The target is a DsrE family protein from Gammaproteobacteria. Its site is a mostly helical surface bordered by loops, and the binder is a nanobody.

Target sequence: MQHFLKNRRRFITMLAGAGAAIGLGRASAQDDQSGGQDDLYFPGDEPAHRVIYQLNHGDLEYQTHVLNSMTAMIGKYGGNVKIAVACFASGIHLLAKEPMREVDPEIYARVEGFATNYDVEWIACGNTMDTVGYTADDMRDFARIEQVGAAALMEYQEDGYAYVSW

Starting nanobody: QVQLVESGGGLVQPGGSLRLSCAASGFTLSFYSINWYRQVPGQGLEWVTSITAIGRTTYADSVKGRFTVSRDNPKSTVSLQMNSLKPEDTGVYYCMAENFLFGPEYHWGQGTQVTVSS

In silico complex, binder last:
Amino acid sequence: MQHFLKNRRRFITMLAGAGAAIGLGRASAQDDQSGGQDDLYFPGDEPAHRVIYQLNHGDLEYQTHVLNSMTAMIGKYGGNVKIAVACFASGIHLLAKEPMREVDPEIYARVEGFATNYDVEWIACGNTMDTVGYTADDMRDFARIEQVGAAALMEYQEDGYAYVSW
Amino acid sequence: QVQLVESGGGLVQPGGSLRLSCAASGFTLSFYSINWYRQVPGQGLEWVTSITAIGRTTYADSVKGRFTVSRDNPKSTVSLQMNSLKPEDTGVYYCMAENFLFGPEYHWGQGTQVTVSS
């Protein structure tokens, strides 16, 4: 945990200016706050909602849809949702320090931001890693390795995570 | 119009305390993590502390135990309480807001001067 937040500090030199005003008008109508009794959430509380995604394709449109779904969940629940993503097949490359296949730079950055800013758990399937040729040292610091990714996906659901597939 | 404004800097003696504030306008702070950096004379920017969008805090080893970061989302502010200040804490303190919900997004404040000196 501490390591990938410390790694964020080395990102300073690329931050040069005011952002464009483009985003100001588009986000104003979203579900950006909670209401009712089940919406009470304090920092440090256990999240009331838990969701796990499978991410098993490498194409940009698919990966964008998965990440945008996670964005929508955070928009609706804030910190009152715990999100995990189990990565298989071509999805594994998002979790590698030096991807063996091309990954979109924006998606790659969002994956780290989800881990560091929103405590999203990223699970790398160890069997997929073995097939592709990644070792544990090849994986990004925030990635959790579960040898049998499908078993991890099952175990999360047994522990109360709702499964969402794209 | 997106803005971050730091305040609360000043001159303080060693061992003293200061409370910095970072006020946000033009965006919903609750979706952003806030990072505090400081520019030490003759050195580059140094990361000091972070508070994530969900409230988790982390600190550089040099300030751990002396500094406390907190956020007040309804008031759109983040505060940095600095206790037991040392001359080495002297610098310009910046807050930076970030999120990754629709892609990487960063906003910087203009900075506030902290001087720890006899």

All structures and binding outcomes here are computed, and none has been checked by experiment. Numbering is sequential along each chain, and residues belong to the nanobody unless marked as the target's. Each mutant is built on and compared with the reference, the best design so far.

## Mutant 1: Phe100Tyr

Phe100 in CDR3 rests on target Arg110, Gly113 and Asn117. With tyrosine, computed binding is essentially unchanged, and the starting design remains the reference. The ring keeps the same partners, and its hydroxyl appears to add little.

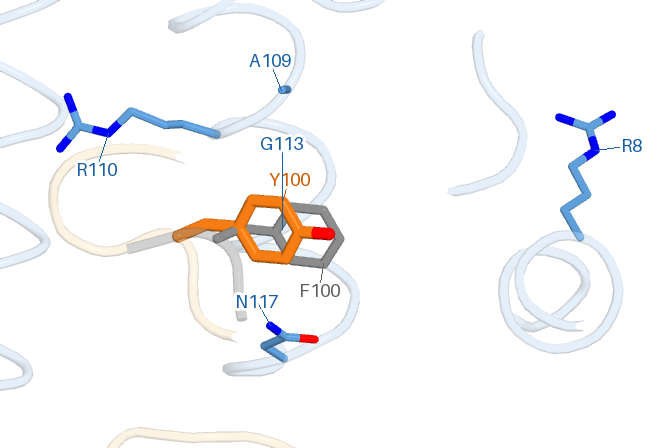
Phe100Tyr near target Arg110, Gly113 and Asn117, with the old side chain gray, the new one orange and target residues blue. Only one of the repeated predictions is pictured each time, with dashes for its possible hydrogen bonds; the text goes by what most predictions agree on, which may be fewer bonds.

## Mutant 2: Gly103Arg

Gly103 in CDR3 only grazes target Glu106 and Arg110. Predicted affinity increases, making this the reference. Arginine also makes little contact, but the pose shifts, and Glu98 and Asn99 gain hydrogen bonds to target Asn117 and Tyr118, respectively. The benefit may come from a reshaped loop or longer-range attraction to target Glu106.

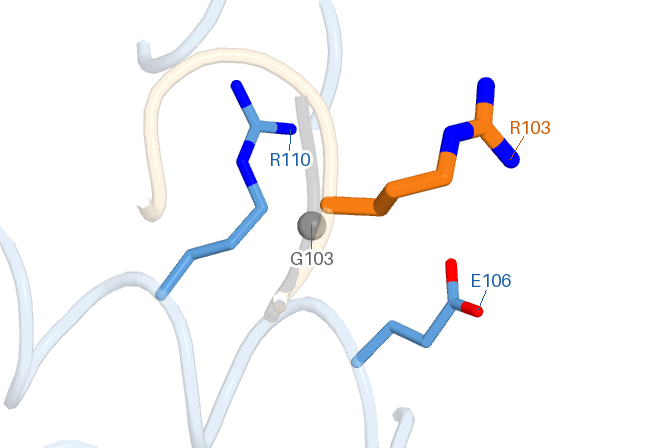
Gly103Arg beside target Glu106 and Arg110.

## Mutant 3: Ser30Arg + Ser33Gly + Phe100Tyr

In CDR1, Ser30 has no stable partner and Ser33 leans on target Asn117, as Phe100 does from CDR3. The combination scores above the reference, and all three substitutions are kept.

Arg30 reaches target Asp32, and the backbones of Gly33 and Ala53 hydrogen-bond to target Asn117, which loses its bond to Glu98. Removing the serine side chain may let the asparagine approach the main chain, though no single substitution can be credited.

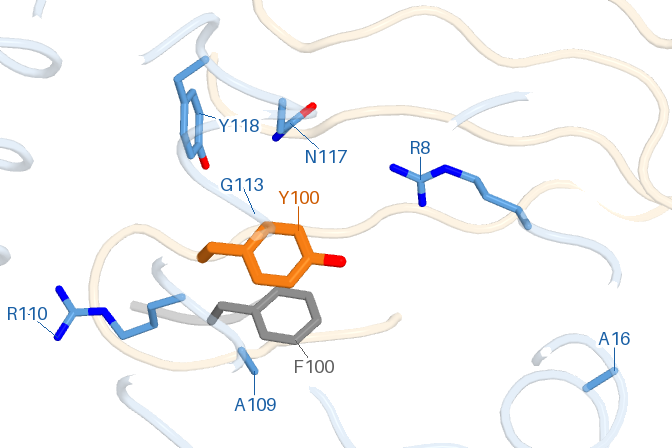
Phe100Tyr among target Arg110, Gly113, Asn117 and Tyr118.

## Mutant 4: Phe31Leu + Ala53Gln

Phe31 in CDR1 covers target Ile74 and Gly75, while Ala53 in CDR2 sits against target Tyr118 and bonds through its backbone to target Asn117. Computed binding goes down sharply. Leu31 loses the ring's packing, and both Gly33 and Gln53 lack the bonds to target Asn117. Glutamine may be too bulky here, but the two effects are not separated.

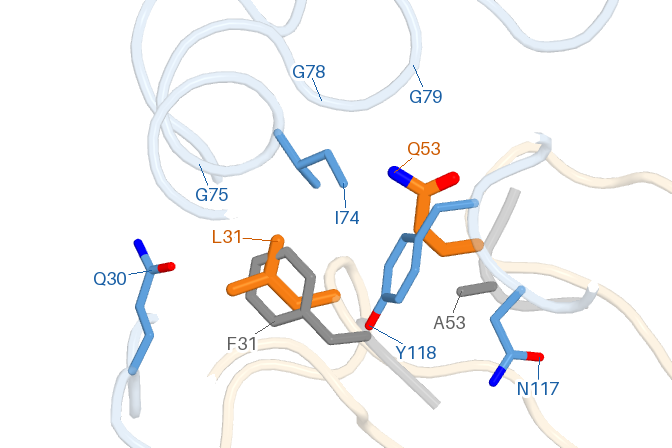
Phe31Leu + Ala53Gln with target Ile74, Gly75, Asn117 and Tyr118.

## Mutant 5: Arg56Gly + Tyr100Arg + Glu105Gln

Arg56 in CDR2 forms a salt bridge with target Asp119, Tyr100 lies along the helix bearing target Arg110, and Glu105 in CDR3 has no consistent contact. This mutant scores far below the reference and cannot be placed reliably on the target. Losing the salt bridge and putting a positive charge near target Arg110 are both plausible causes.

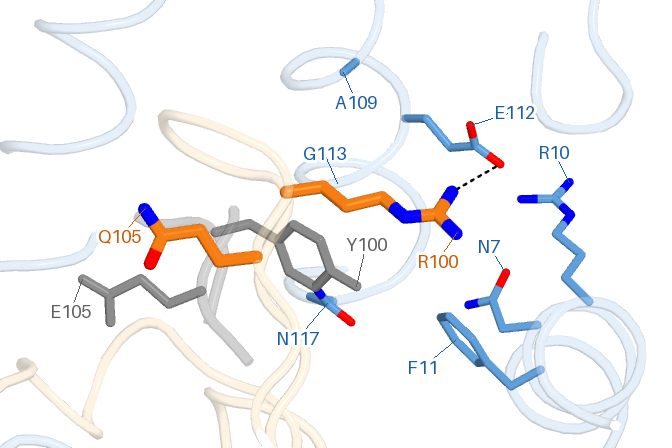
Tyr100Arg + Glu105Gln with target Ala109, Glu112, Gly113 and Asn117.

## Mutant 6: Phe102Pro

Phe102 in CDR3 presses against target Thr71. Predicted affinity decreases steeply. Proline gives up that contact and merely brushes target Glu106 and Arg110, while Tyr100 loses its hold on target Asn117 and Tyr118. Proline probably distorts the loop as well as removing an aromatic surface.

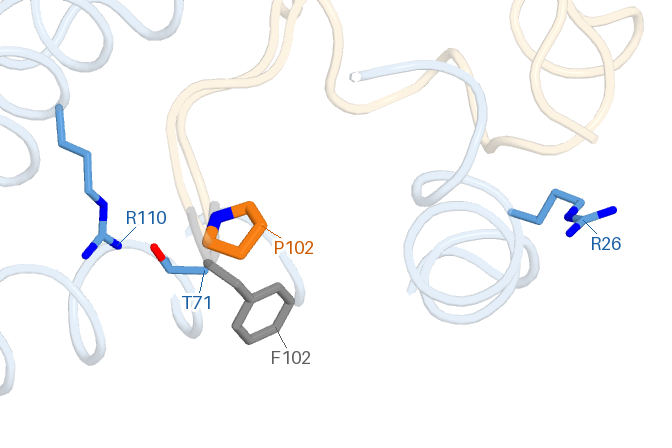
Phe102Pro near target Arg26, Thr71 and Arg110.

## Mutant 7: Phe31Glu

Phe31 contacts target Ile74 and Gly75, and its backbone bonds to target Tyr118. Computed binding holds about level, so the reference keeps phenylalanine. Glutamate loses the packing but retains the bond, and Tyr100 gains packing against target Tyr118. The ring thus seems dispensable, which points toward Ala53Gln as the problem in mutant 4.

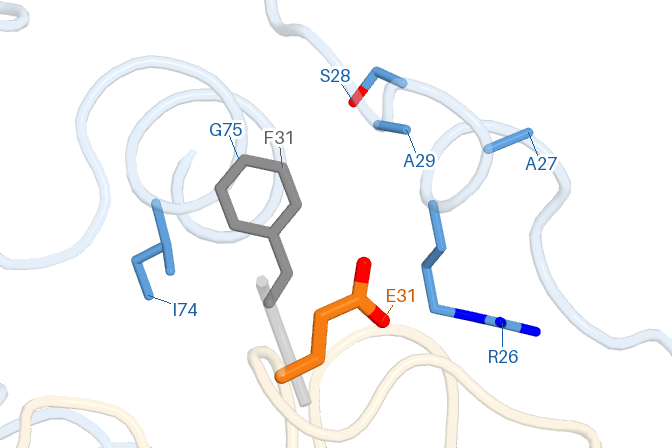
Phe31Glu near target Arg26, Ile74 and Gly75.

## Mutant 8: Leu101Asp

Leu101 in CDR3 nestles among target Thr71, Ile74, Phe114 and Tyr118. Aspartate brings a large decrease in predicted affinity, and no trustworthy pose emerges. The likely reason is the cost of stripping water from a carboxylate to bury it in a largely hydrophobic patch.

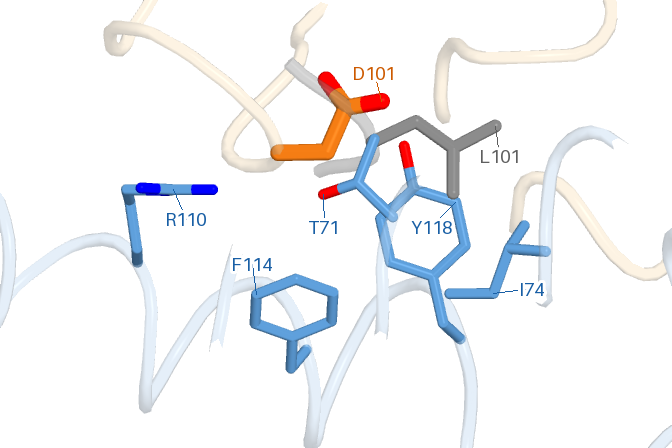
Leu101Asp with target Thr71, Ile74, Phe114 and Tyr118.

## Mutant 9: Tyr32Leu

Tyr32 in CDR1 makes only glancing contact with target Asn117. Computed binding goes up, and leucine joins the reference. Its own contact is equally faint, so the effect is probably indirect. In the shifted pose, Tyr100 takes over target Phe114 from Leu101, Pro104 reaches target Ala109, and Asn99 loses its bond to target Tyr118.

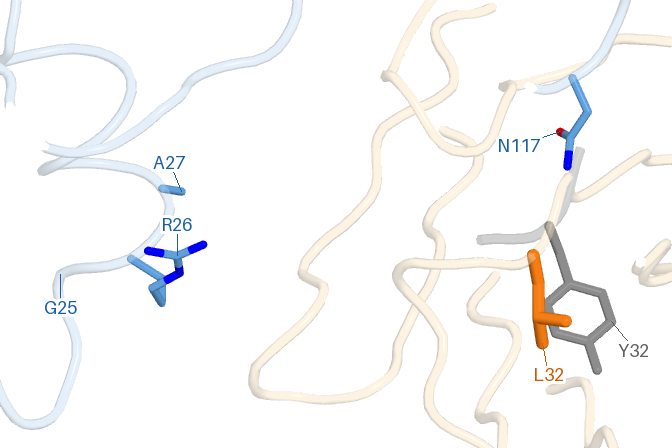
Tyr32Leu with target Gly25, Arg26, Ala27 and Asn117.

## Mutant 10: Thr52Ser + Ile54Met

In CDR2, Thr52 touches target Asn117, and Ile54 lies over target Gly79, Tyr118 and Asp119. The pair scores above the reference and replaces it. Those contacts persist, Met54 extends to target Gly78, and Ala53 settles against target Asn117. Flexible methionine may follow the target loop better while the smaller serine makes room, though either could account for the gain.

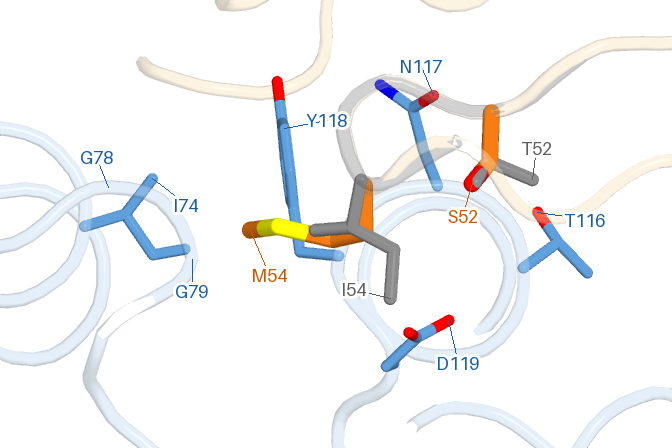
Thr52Ser + Ile54Met near target Gly78, Gly79, Asn117 and Asp119, with the old binder laid onto the new pose.

## Mutant 11: Pro104Asn

Pro104 in CDR3 sits on target Glu106, Ala109 and Arg110. Predicted affinity decreases greatly. Asparagine trades that packing for a backbone hydrogen bond to target Glu106, and Gly33, Ala53 and Tyr100 also lose contacts. The proline ring likely supplies both a nonpolar surface and a useful restraint on the loop.

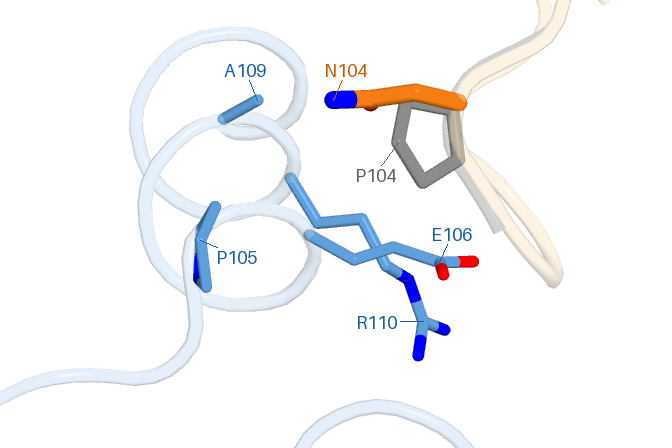
Pro104Asn near target Glu106, Ala109 and Arg110, with the old binder superimposed on the new pose.

## Mutant 12: Arg56Tyr + Arg103Glu

Arg56 pairs with target Asp119, touches target Met14 and bonds to the backbone of target Thr116, whereas Arg103 hardly meets the target. Computed binding goes down. Tyr56 hydrogen-bonds to target Asp119 but cannot form a salt bridge, and Glu103 lands beside the like-charged target Glu106. Both substitutions plausibly worsen the charge match.

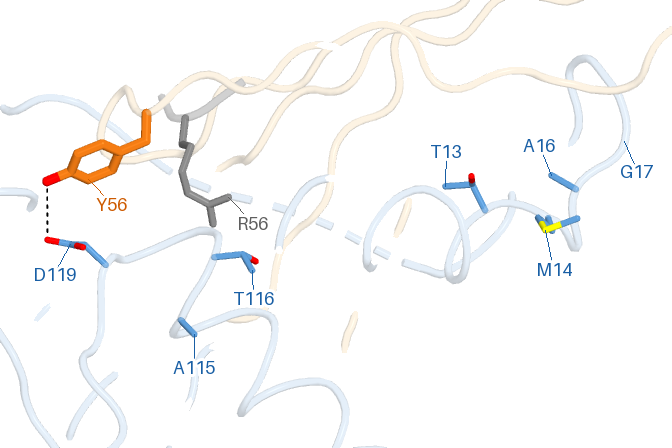
Arg56Tyr with target Met14, Thr116 and Asp119.

## Mutant 13: Leu101Tyr

Leu101 now rests on target Thr71 and Tyr118, with backbone bonds to target Thr71 and Arg110. The mutant scores below the reference. Tyrosine still touches target Thr71 but loses the bond to it and the packing against target Tyr118, and Phe102 comes off target Thr71. Together with mutant 8, this suggests that both size and polarity matter here.

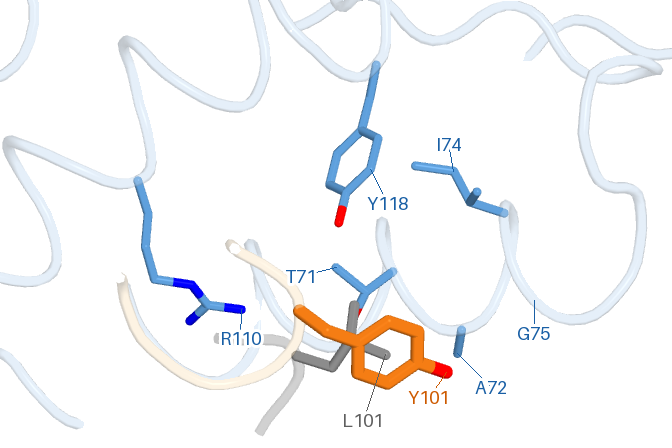
Leu101Tyr among target Thr71, Ile74, Arg110 and Tyr118.

## Mutant 14: Glu98Arg

Glu98 in CDR3 is only marginally in contact with target Asn117. With the charge reversed, computed binding goes down a long way. Arginine's contact is just as marginal, so direct interactions do not explain the result. Tyr100 loses packing against target Arg110 and Phe114 and its bond to target Tyr118, hinting at a displaced CDR3.

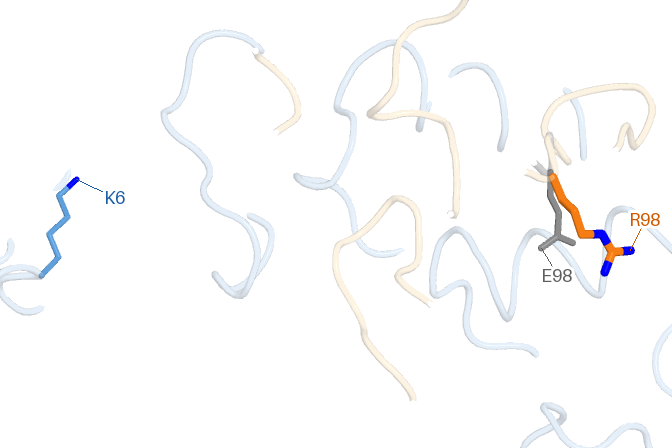
Glu98Arg with target Lys6.

## Mutant 15: Ala53Leu + Tyr106Phe

Ala53 fits against target Asn117 and Tyr118, while Tyr106 in CDR3 skims target Ala109. The result scores far below the reference. Leu53 reaches target Gly78 and Gly79, and Phe106 stays peripheral. New hydrogen bonds appear elsewhere, but Met54 leaves target Gly78 and Tyr118, and Gly33 loses its bond to target Asn117. As in mutant 4, crowding at position 53 is a likely cause, though it is never tested alone.

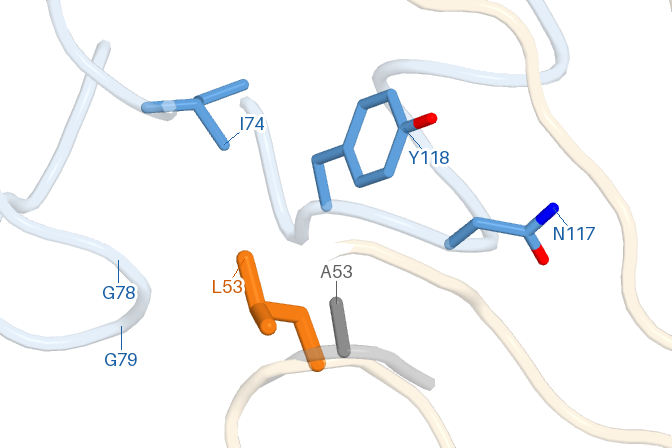
Ala53Leu near target Gly78, Gly79, Asn117 and Tyr118, with the old binder laid onto the new pose.

## What this target wants

The best design is mutant 10, carrying Ser30Arg + Tyr32Leu + Ser33Gly + Thr52Ser + Ile54Met + Phe100Tyr + Gly103Arg. Its predicted binding is far above that of the start, and its interface is modelled with confidence.

Final nanobody: QVQLVESGGGLVQPGGSLRLSCAASGFTLRFLGINWYRQVPGQGLEWVTSISAMGRTTYADSVKGRFTVSRDNPKSTVSLQMNSLKPEDTGVYYCMAENYLFRPEYHWGQGTQVTVSS

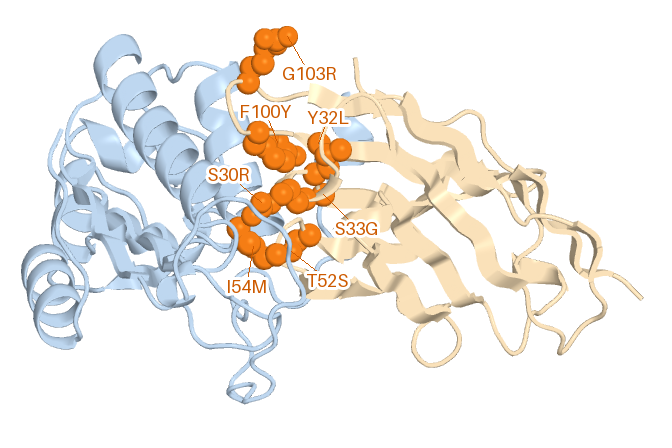
The final complex, with the target pale blue, the binder pale orange and side chains that differ from the start as orange spheres.

The predictions favor a CDR3 that lays nonpolar side chains on the target helices: an aromatic ring at 100, leucine at 101, phenylalanine at 102 and proline at 104. Around target Asn117 they favor small residues, with Gly33 and Ala53 offering backbone hydrogen bonds and Ser52 alongside. Met54 covers the neighboring target loops, and Arg56 supplies a positive partner for target Asp119.

The changes to avoid, by these predictions, are aspartate or tyrosine at 101, proline at 102 and asparagine at 104. Bulk at 53, loss of Arg56, arginine at 100 and an acid at 103 also look unfavorable, though only in combined mutants. Contacts alone are an incomplete guide: well-packed Phe31 tolerates glutamate, while positions that hardly touch the target prefer leucine to tyrosine at 32, arginine to glycine at 103, and glutamate to arginine at 98.